The target was a YARHG domain-containing protein from Flavobacterium, and the sequence used may represent just one domain of it.

Target sequence: MPGIYPEASTRLLTFADVRGLTKWDLKIMRNEIYARYGYVFKTSDMNRYFNNQSWYHAQYENVDGFLNTYEKKNIAFIKKQE

The binder was an antibody Fv, with heavy-chain (HC) and light-chain (LC) variable domains.

Starting design: VH: DVQLQESGPSLVKPSQTLSLTCSVTGDSVSSGFWSWIRKFPGNRLEYMGYVFVEGFTNYNPSLKSRISITRDTSKNQYYLDLNSVTTEDTATYYCANLDKDYWGQGTLVTVSA VL: DIVLTQSPATLSVTPGNSVSLSCRASQSIYTDLHWYQQKSHESPRLLIKAASTLLSGIPSRFSGSGSGTDFTLSINSVETEDFGMYFCQQAHAYPRTFGGGTKLEIK

The predicted pose of the binder on its target:
């Protein structure tokens, strides 16, 4: 599973998983969930970051229907830490 | 008051490059997804591709080897180049921003010897 | 590419009557379907986004429904300005694709 934070797609995150991460790190962690499904990013910073990742391919304009239960909960959890 | 206006030739010979300009007023081409769409005789619409921030592009795979979409933010314009055209490329070409429902008026380009 | 099939190809209606237009996708596109109207010599105009969300300024006689693969545009009490072409467009997977259109014409 590609990216720095594959755990965000495979299990529920805890405070230990996010302790010491910067706001930027958290933004990447959250957006890697979308990027692994090929989400077409609409913001400049995420578009630039992920288009520089060899595993990322823009494919879908909406990936909400692909998200698993862990990913949905983790997105909300990460957003609160930002 | 956003206006998109296509400009370019109405007649292109086979094997040449079709080049169109979209001039945008009332909004900036520096952000958002700026697209080209064409409508063939018989009312079939085809999404051709877009240019996005920093010049990132995404093209319909059916056109990938022939298409280039670029922009000039200082002129607030973006462009279509379609190489090696055939009569099957005869269509009305629209520039558009689909997220904002901006469309140009369309320009008919005929590919004929 | 995701294929969208619109039916009927032509729909003849007397003003005041109601109609439904069908759009079917070759695979699930969830609710990522848009409806456009295109009148003669005009550019397309977005009516409905995301299957059911009516755009501002579009008359309330227009409505959209469906999810997955089967979608419907309904026009309650057709008015004379409603005649023209109607296209569905999927915005789920790149490249976006359009249906073949339904021509709405006066009976």
């Amino acid at each position: 599973m590609p990216g720095i934070y594959p755990e965000a797609s495979t299990r529920l995150l805890t405070f230990a998983d996010v302790r010491g991460l910067t706001k930027w790190d958290l933004k990447i962690m959250r957006n890697e969930i979308y990027a692994r499904y090929g989400y077409v990013f609409k913001t400049s910073d995420m578009n630039r970051y992920f288009n520089n990742q060899s595993w990322y391919h823009a494919q879908y304009e909406n990936v909400d229907g692909f998200l698993n239960t862990y990913e949905k909960k983790n997105i909300a959890f990460i957003k609160k830490q930002e | 008051d956003v206006q998109l206006q296509e400009s370019g030739p109405s007649l292109v010979k086979p094997s040449q490059t079709l080049s169109l300009t979209c001039s945008v007023t009332g909004d900036s081409v520096s952000s958002g997804f700026w697209s080209w769409i064409r409508k063939f005789p018989g009312n079939r619409l085809e999404y051709m591709g877009y240019v996005f921030v920093e010049g990132f592009t995404n093209y319909n795979p059916s056109l990938k080897s022939r298409i280039s979409i670029t922009r000039d933010t200082s002129k607030n314009q973006y462009y279509l180049d379609l190489n090696s055209v055939t009569t099957e490329d005869t269509a009305t070409y629209y520039c558009a921003n689909l997220d904002k429902d901006y469309w140009g008026q369309g320009t008919l380009v005929t590919v004929s010897a | 590419d995701i294929v969208l099939t619109q039916s009927p190809a032509t729909l003849s209606v007397t003003p005041g009557n109601s109609v439904s237009l069908s759009c079917r996708a070759s695979q699930s596109i969830y609710t990522d379907l848009h409806w456009y109207q295109q009148k003669s010599h005009e550019s397309p105009r977005l009516l409905i986004k995301a299957a059911s969300t009516l755009l501002s300024g579009i008359p309330s006689r227009f409505s959209g429904s469906g999810s997955g693969t089967d979608f419907t545009l309904s026009i309650n009490s057709v008015e004379t300005e409603d005649f023209g072409m109607y296209f569905c467009q999927q915005a789920h997977a790149y490249p976006r694709t359009f249906g073949g259109g339904t021509k709405l014409e006066i009976k």

The site comprised two stretches of loop and helix on the target, roughly Val40 to Asn51 and Ala58 to Phe66. The HC mainly faced the first and the LC the second. Numbering is sequential along each chain rather than by an antibody scheme. Binder residues are marked HC or LC, and unmarked residues belong to the target. Every structure and binding effect described here was predicted by computation, not measured. Each variant was built on the running best, initially the starting design, and compared with it.

## Variant 1

LC A91G removed the methyl group of LC Ala91, a CDR-L3 residue that only grazed Glu61. The predicted outcome for engagement of the target was a loss. No reliable pose emerged, and the mutation was dropped. So faint a contact hardly explained the result, but glycine's added flexibility may have unsettled the loop.

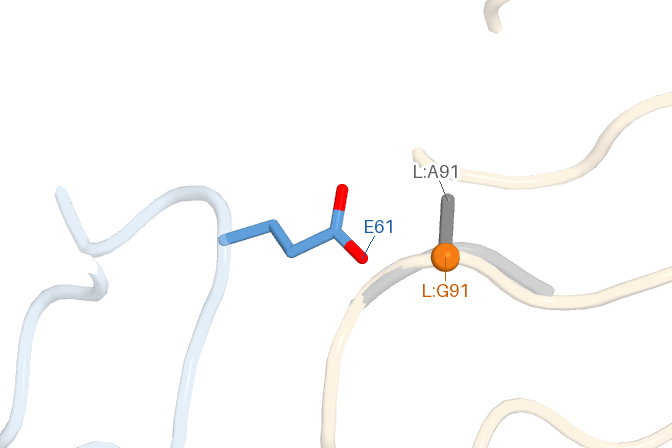
LC A91G is shown near Glu61, with the old side chain gray, the new one orange and target residues blue, as in all close-ups. Only one of the repeated predictions is pictured each time, with dashes for its possible hydrogen bonds; the discussion ignores those that don't recur across predictions.

## Variant 2

LC H92L replaced a CDR-L3 histidine that lay against Tyr60 and Phe66 and made a backbone-to-backbone hydrogen bond with Glu61. Versus the running best, this variant was predicted to be about an equally good binder. The pose shifted, placing LC Leu92 against Tyr70 and separating LC Tyr30 from Phe66. New hydrophobic contact may have offset what was lost. The histidine was kept.

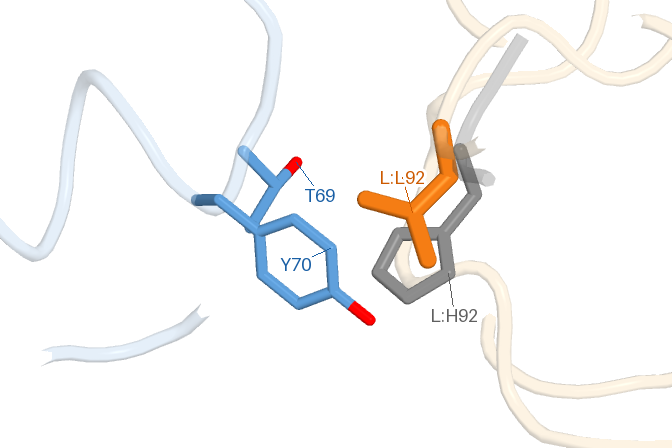
LC H92L is shown with Thr69 and Tyr70, with the old binder superimposed on the new pose.

## Variant 3

LC A93M lengthened a CDR-L3 side chain that rested on Tyr60. After this mutation, the binder was predicted to bind tighter, and the variant became the running best. LC Met93 still met Tyr60, while neighboring LC Tyr94 gained contacts with Val40 and Glu61. Methionine is flexible and sits well against aromatic rings, so it may have helped the whole loop settle onto the target.

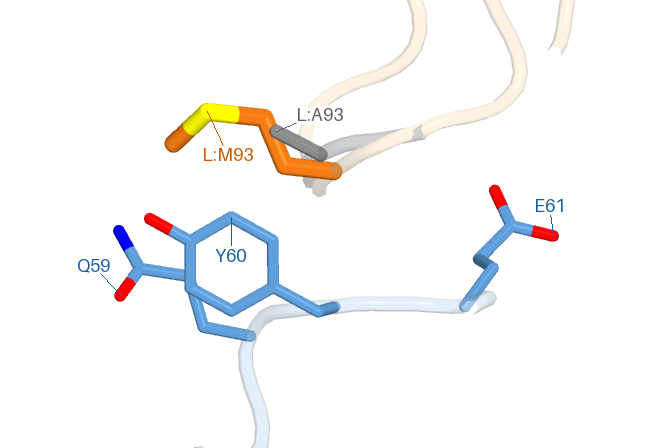
LC A93M is shown beside Gln59, Tyr60 and Glu61.

## Variant 4

HC F56S + LC I29V + LC Y30M spanned CDR-H2 and CDR-L1. HC Phe56 had leaned on Asn51, LC Ile29 had no persistent target contact, and LC Tyr30 had covered Gly65 and Phe66. With these mutations in place, the modelled binder held the target far more loosely, and they were discarded.

HC Ser56 hydrogen-bonded to Asn47, and HC Asn58 to the backbone of Ala58. LC Val29 remained out of contact, and LC Met30 merely brushed Asn62 and Gly65. Packing of LC Asp32 on Asn62 and of LC Arg96 on Glu61 also disappeared. Losing the tyrosine ring was a plausible cause, although the mutations could not be judged separately.

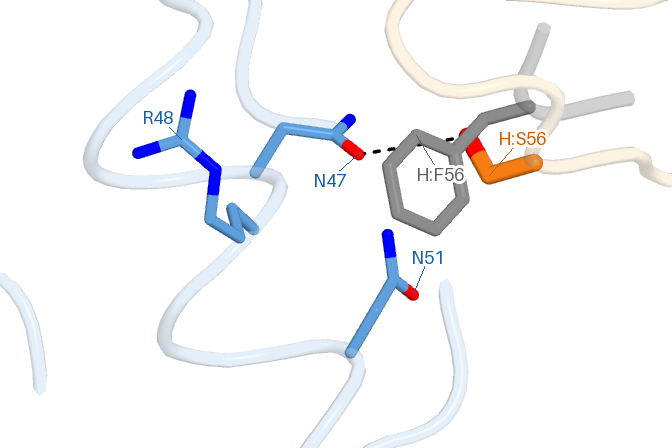
HC F56S is shown with Asn47, Arg48 and Asn51.

## Variant 5

HC F52Y + HC E54D + HC N58V all fell in CDR-H2. HC Phe52 had lain against Lys42 and Asn47, HC Glu54 had formed a salt bridge with Arg48, and HC Asn58 had lightly touched Ala58. The computed outcome for target engagement was a large loss, with no dependable pose, and the set was rejected. The shorter aspartate might have fallen short of Arg48, or the added hydroxyl might have lacked room, but neither idea was tested alone.

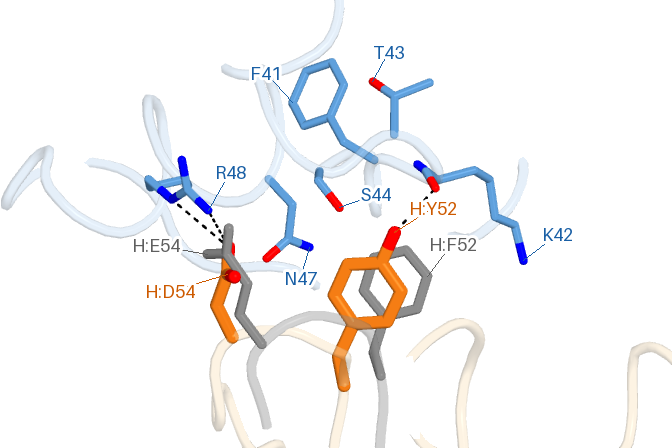
HC F52Y + HC E54D is shown with Phe41 to Ser44, Asn47 and Arg48.

## Variant 6

HC F56L + LC Y30L + LC R96D changed the ring against Asn51, the ring against Gly65 and Phe66, and the CDR-L3 arginine that packed and formed a salt bridge with Glu61. Against the running best, this variant was predicted to be much the weaker binder. It could not be placed with confidence and was set aside. Aspartate would turn attraction to Glu61 into repulsion, a likely contributor alongside the removal of both rings.

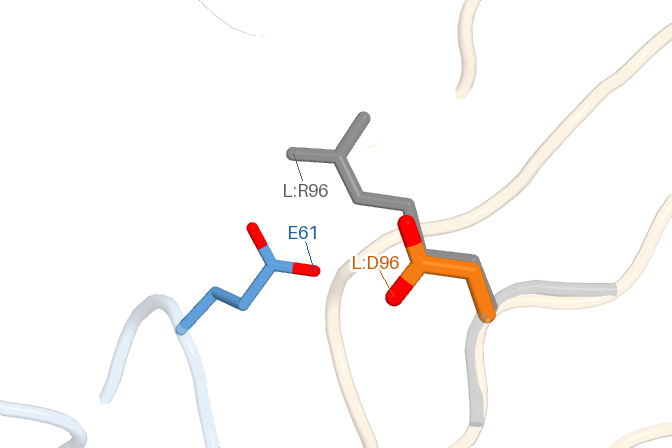
LC R96D is shown near Glu61, with the variant superimposed on the earlier pose.

## Variant 7

LC Y30N put a small amide in place of the CDR-L1 ring covering Gly65 and Phe66. After this mutation, the binder was expected to bind more loosely, so tyrosine stayed. LC Asn30 made no lasting contact with the target. Glycine leaves the backbone exposed, and together with Phe66 it probably offered a surface better suited to a broad ring than to a short polar group.

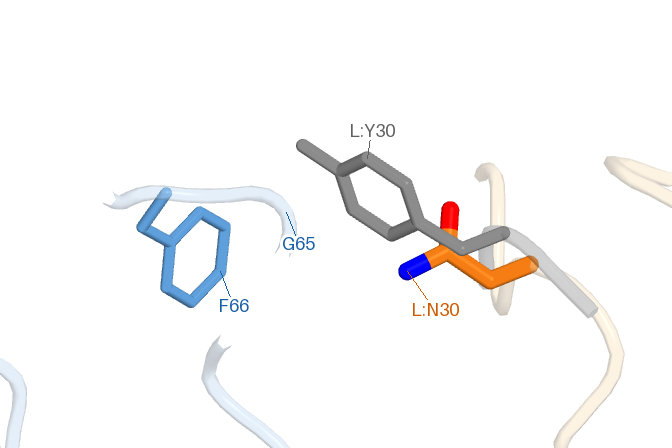
LC Y30N is shown opposite Gly65 and Phe66.

## Variant 8

LC A91W introduced the largest side chain where alanine had just reached Glu61. With tryptophan in place, the binder was predicted to hold the target far more loosely. No convincing pose was found, and the mutation was dropped. The indole may have crowded the interface or distorted CDR-L3. Alanine had now fared better than both a smaller and a much larger residue.

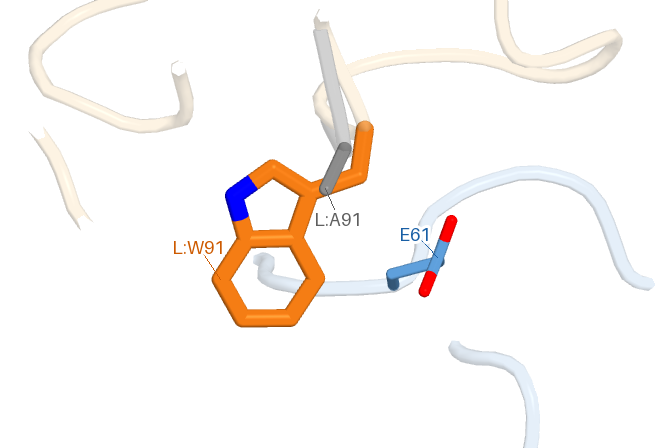
LC A91W is shown near Glu61, with the variant superimposed on the earlier pose.

## Variant 9

HC F52W + LC Y30M + LC M93Y altered three packing residues, which had respectively met Lys42 and Asn47, Gly65 and Phe66, and Tyr60. The predicted outcome for engagement was a large loss, and none was carried forward. Without a trustworthy pose, the cause remained uncertain. Two positions became bulkier, while the third gave up the LC Tyr30 ring that variant 7 had suggested was useful.

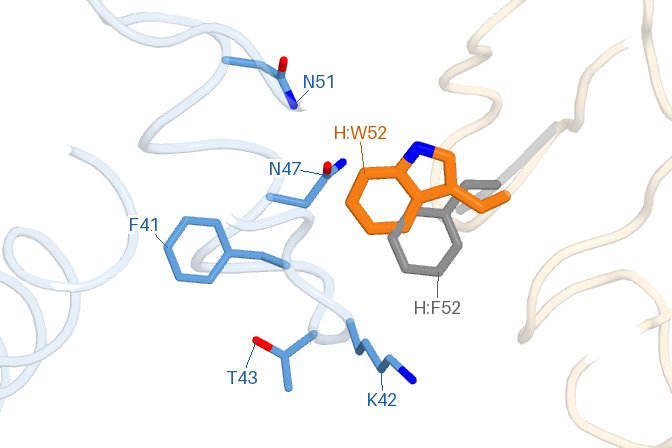
HC F52W is shown with Phe41 to Thr43, Asn47 and Asn51, superimposed on the earlier pose.

## Variant 10

LC M93S exchanged the methionine against Tyr60 for a short polar residue. Versus the running best, this variant was predicted to be by far the weaker binder. It gave no reliable pose, and methionine was retained. Because the still smaller alanine had supported a pose, size alone was an unlikely explanation. The hydroxyl may have been poorly suited to the aromatic surface of Tyr60.

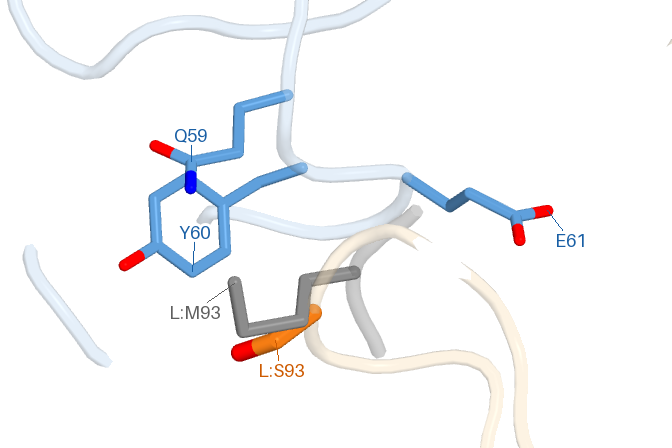
LC M93S is shown with Gln59, Tyr60 and Glu61, superimposed on the earlier pose.

## Variant 11

LC M93L replaced the same methionine on Tyr60 with a branched hydrophobic residue of similar size. After this mutation, the modelled binding was looser, and the running best stood. LC Leu93 contacted Gln59 and Tyr60, but LC Tyr94 traded its packing on Val40 and Glu61 for packing on Gln59. The contacts gained in variant 3 were thus undone, suggesting that methionine's unbranched shape helped position its neighbor.

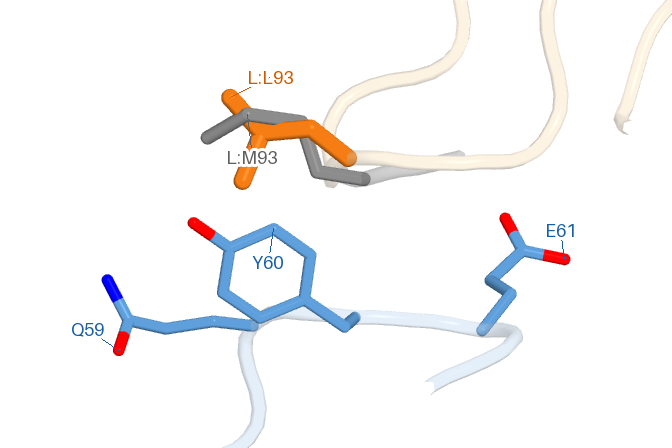
LC M93L is shown beside Gln59, Tyr60 and Glu61.

## Variant 12

HC V53S + HC F56S + LC D32Y changed two CDR-H2 residues that rested on Ser44 and Asn51, respectively, and a CDR-L1 aspartate that both packed against and hydrogen-bonded to Asn62. With these mutations in place, the binder was predicted to hold the target more tightly, and this variant became the running best.

HC Ser53 only skimmed Ser44, HC Ser56 hydrogen-bonded to Asn47, and LC Tyr32 lay against Asn62. Elsewhere, HC Phe52 reached Thr43, HC Asn58 hydrogen-bonded to the Ala58 backbone, and the LC Ala91 backbone bonded to Asn62. LC Arg96 lost its packing on Glu61 but kept the salt bridge.

The small serines may have let CDR-H2 approach a polar helix, while tyrosine offered Asn62 a broader surface. No single mutation could be credited. HC F56S had made the same hydrogen bond in variant 4, so that bond alone did not ensure a gain.

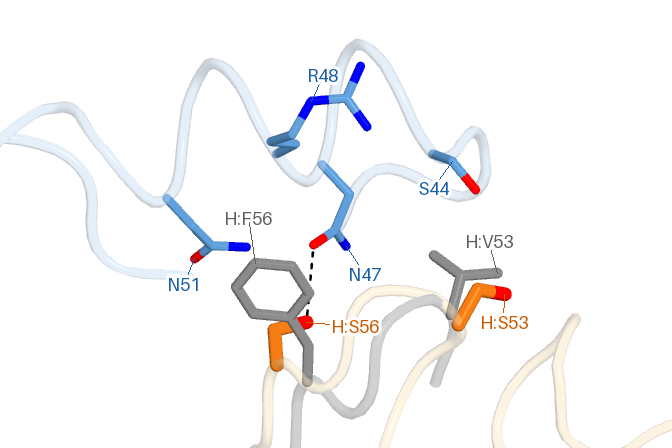
HC V53S + HC F56S is shown with Ser44, Asn47, Arg48 and Asn51.

## Variant 13

HC F33N + HC F52G + HC S56I replaced the CDR-H1 ring on Val40 and Lys42, the CDR-H2 ring on Lys42, Thr43 and Asn47, and the serine bonded to Asn47. The computed outcome for engagement was a large loss. No credible pose remained, and the set was discarded. Both rings probably shielded the hydrocarbon portion of Lys42, which asparagine and glycine could scarcely do, and isoleucine had no hydroxyl to offer Asn47.

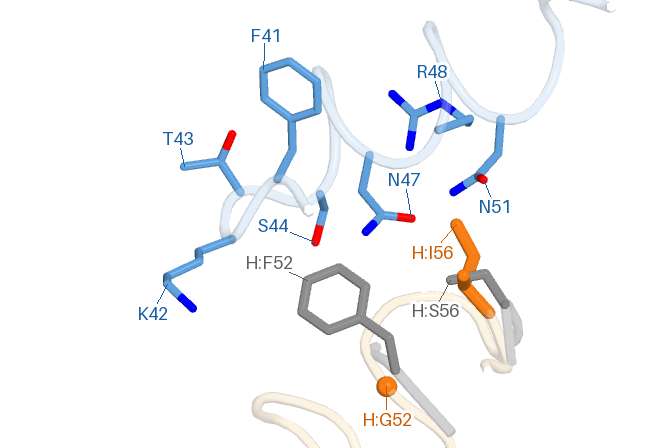
HC F52G + HC S56I is shown with Phe41 to Ser44, Asn47, Arg48 and Asn51, superimposed on the earlier pose.

## Variant 14

HC S56Q + LC H92Y + LC R96H changed three polar residues. HC Ser56 had bonded to Asn47, and LC Arg96 had paired with Glu61. LC His92 had packed against Tyr60 and Asn62, with hydrogen bonds to Asn62 and the Glu61 backbone. Versus the running best, this variant was predicted to be the weaker binder, and it was not kept.

HC Gln56 touched Asn47 and Asn51 without the hydrogen bond. LC Tyr92 kept Tyr60 and the backbone bond but lost Asn62, and LC His96 had no stable contact. LC Tyr30 also left Gly65, and LC Ala91 lost its bond to Asn62. These losses apparently outweighed several gains: HC Asp99 escaped the like charge of Glu61 and formed a salt bridge with Lys42, while LC Tyr32 packed against Glu61 and hydrogen-bonded to Asn62.

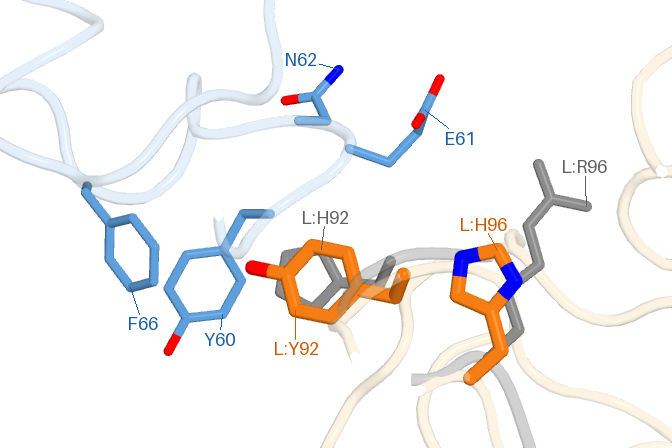
LC H92Y + LC R96H is shown with Tyr60, Glu61, Asn62 and Phe66.

## Variant 15

HC S56A + LC Y32T + LC M93D removed the hydroxyl bonded to Asn47, the ring on Asn62, and the methionine that now met both Gln59 and Tyr60. After these mutations, the binder was expected to bind far more loosely. No reliable pose was obtained, and they were dropped. Any of the three could have contributed, though a charged aspartate beside Tyr60 and near acidic Glu61 seemed a particularly poor match.

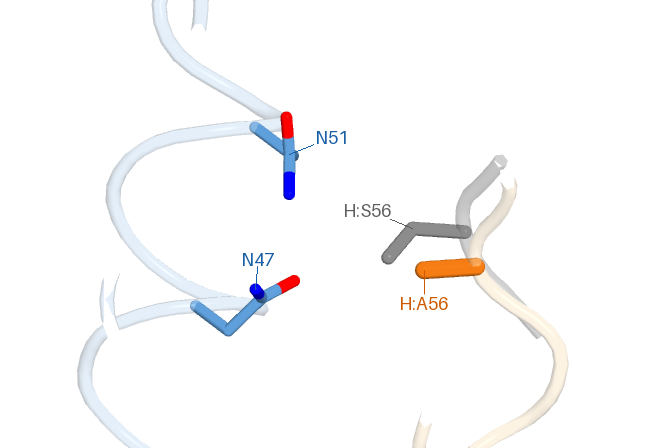
HC S56A is shown with Asn47 and Asn51, superimposed on the earlier pose.

## Variant 16

HC F33H + LC A91Q + LC Y94R altered the ring on Val40 and Lys42, the alanine whose backbone bonded to Asn62, and the CDR-L3 tyrosine spanning Val40, Gln59 and Glu61. With this set in place, the modelled binder held the target far more loosely, and it was rejected.

HC His33 left Val40 and only grazed Lys42. LC Gln91 preserved the backbone bond. LC Arg94 kept Val40 and Gln59, including a backbone bond to the latter, but lost Glu61. LC Arg96 regained packing on Glu61 and HC Asp99 no longer lay near that charge, yet HC Phe52 lost Thr43 and HC Asn58 lost its bond to Ala58. Poorer aromatic packing may have been responsible, although no mutation was isolated.

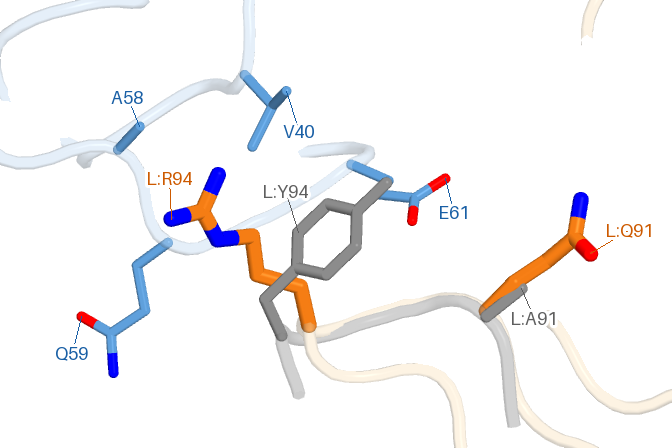
LC A91Q + LC Y94R is shown with Val40, Ala58, Gln59 and Glu61.

## The final design

The best design overall was variant 12, carrying HC V53S + HC F56S + LC D32Y + LC A93M. It was predicted to bind far better than the starting design, with moderate confidence in its modelled interface.

Final sequence: VH: DVQLQESGPSLVKPSQTLSLTCSVTGDSVSSGFWSWIRKFPGNRLEYMGYVFSEGSTNYNPSLKSRISITRDTSKNQYYLDLNSVTTEDTATYYCANLDKDYWGQGTLVTVSA VL: DIVLTQSPATLSVTPGNSVSLSCRASQSIYTYLHWYQQKSHESPRLLIKAASTLLSGIPSRFSGSGSGTDFTLSINSVETEDFGMYFCQQAHMYPRTFGGGTKLEIK

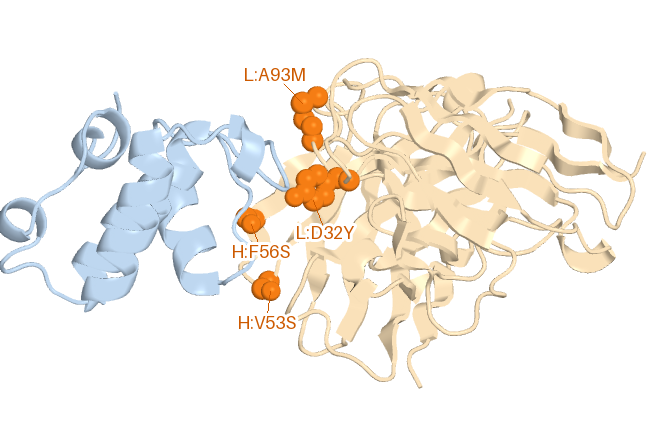
The final complex is shown with the target pale blue, the binder pale orange, and side chains that differ from the start as orange spheres.

The clearest predicted preferences, drawn from single mutations, lay in the LC. They favored flexible, hydrophobic methionine at LC 93 against Tyr60, tyrosine at LC 30 over Gly65 and Phe66, and alanine at LC 91. LC His92 bonded to Glu61 and Asn62, but leucine did about as well in a shifted pose.

Evidence elsewhere came from combined mutations and was less certain. The predictions favored phenylalanines at HC 33 and HC 52 around Lys42, and tyrosines at LC 32 against Asn62 and at LC 94 across Val40, Gln59 and Glu61. They also favored keeping the charge pairs of HC Glu54 with Arg48 and LC Arg96 with Glu61. Small polar residues at HC 53, 56 and 58 appeared to suit the surface formed by Ser44, Asn47 and the Ala58 backbone.

The predictions argued against glycine or tryptophan at LC 91, serine or leucine at LC 93, and giving up the ring at LC 30. More tentatively, they discouraged stripping the rings from around Lys42 or placing additional negative charge near Glu61.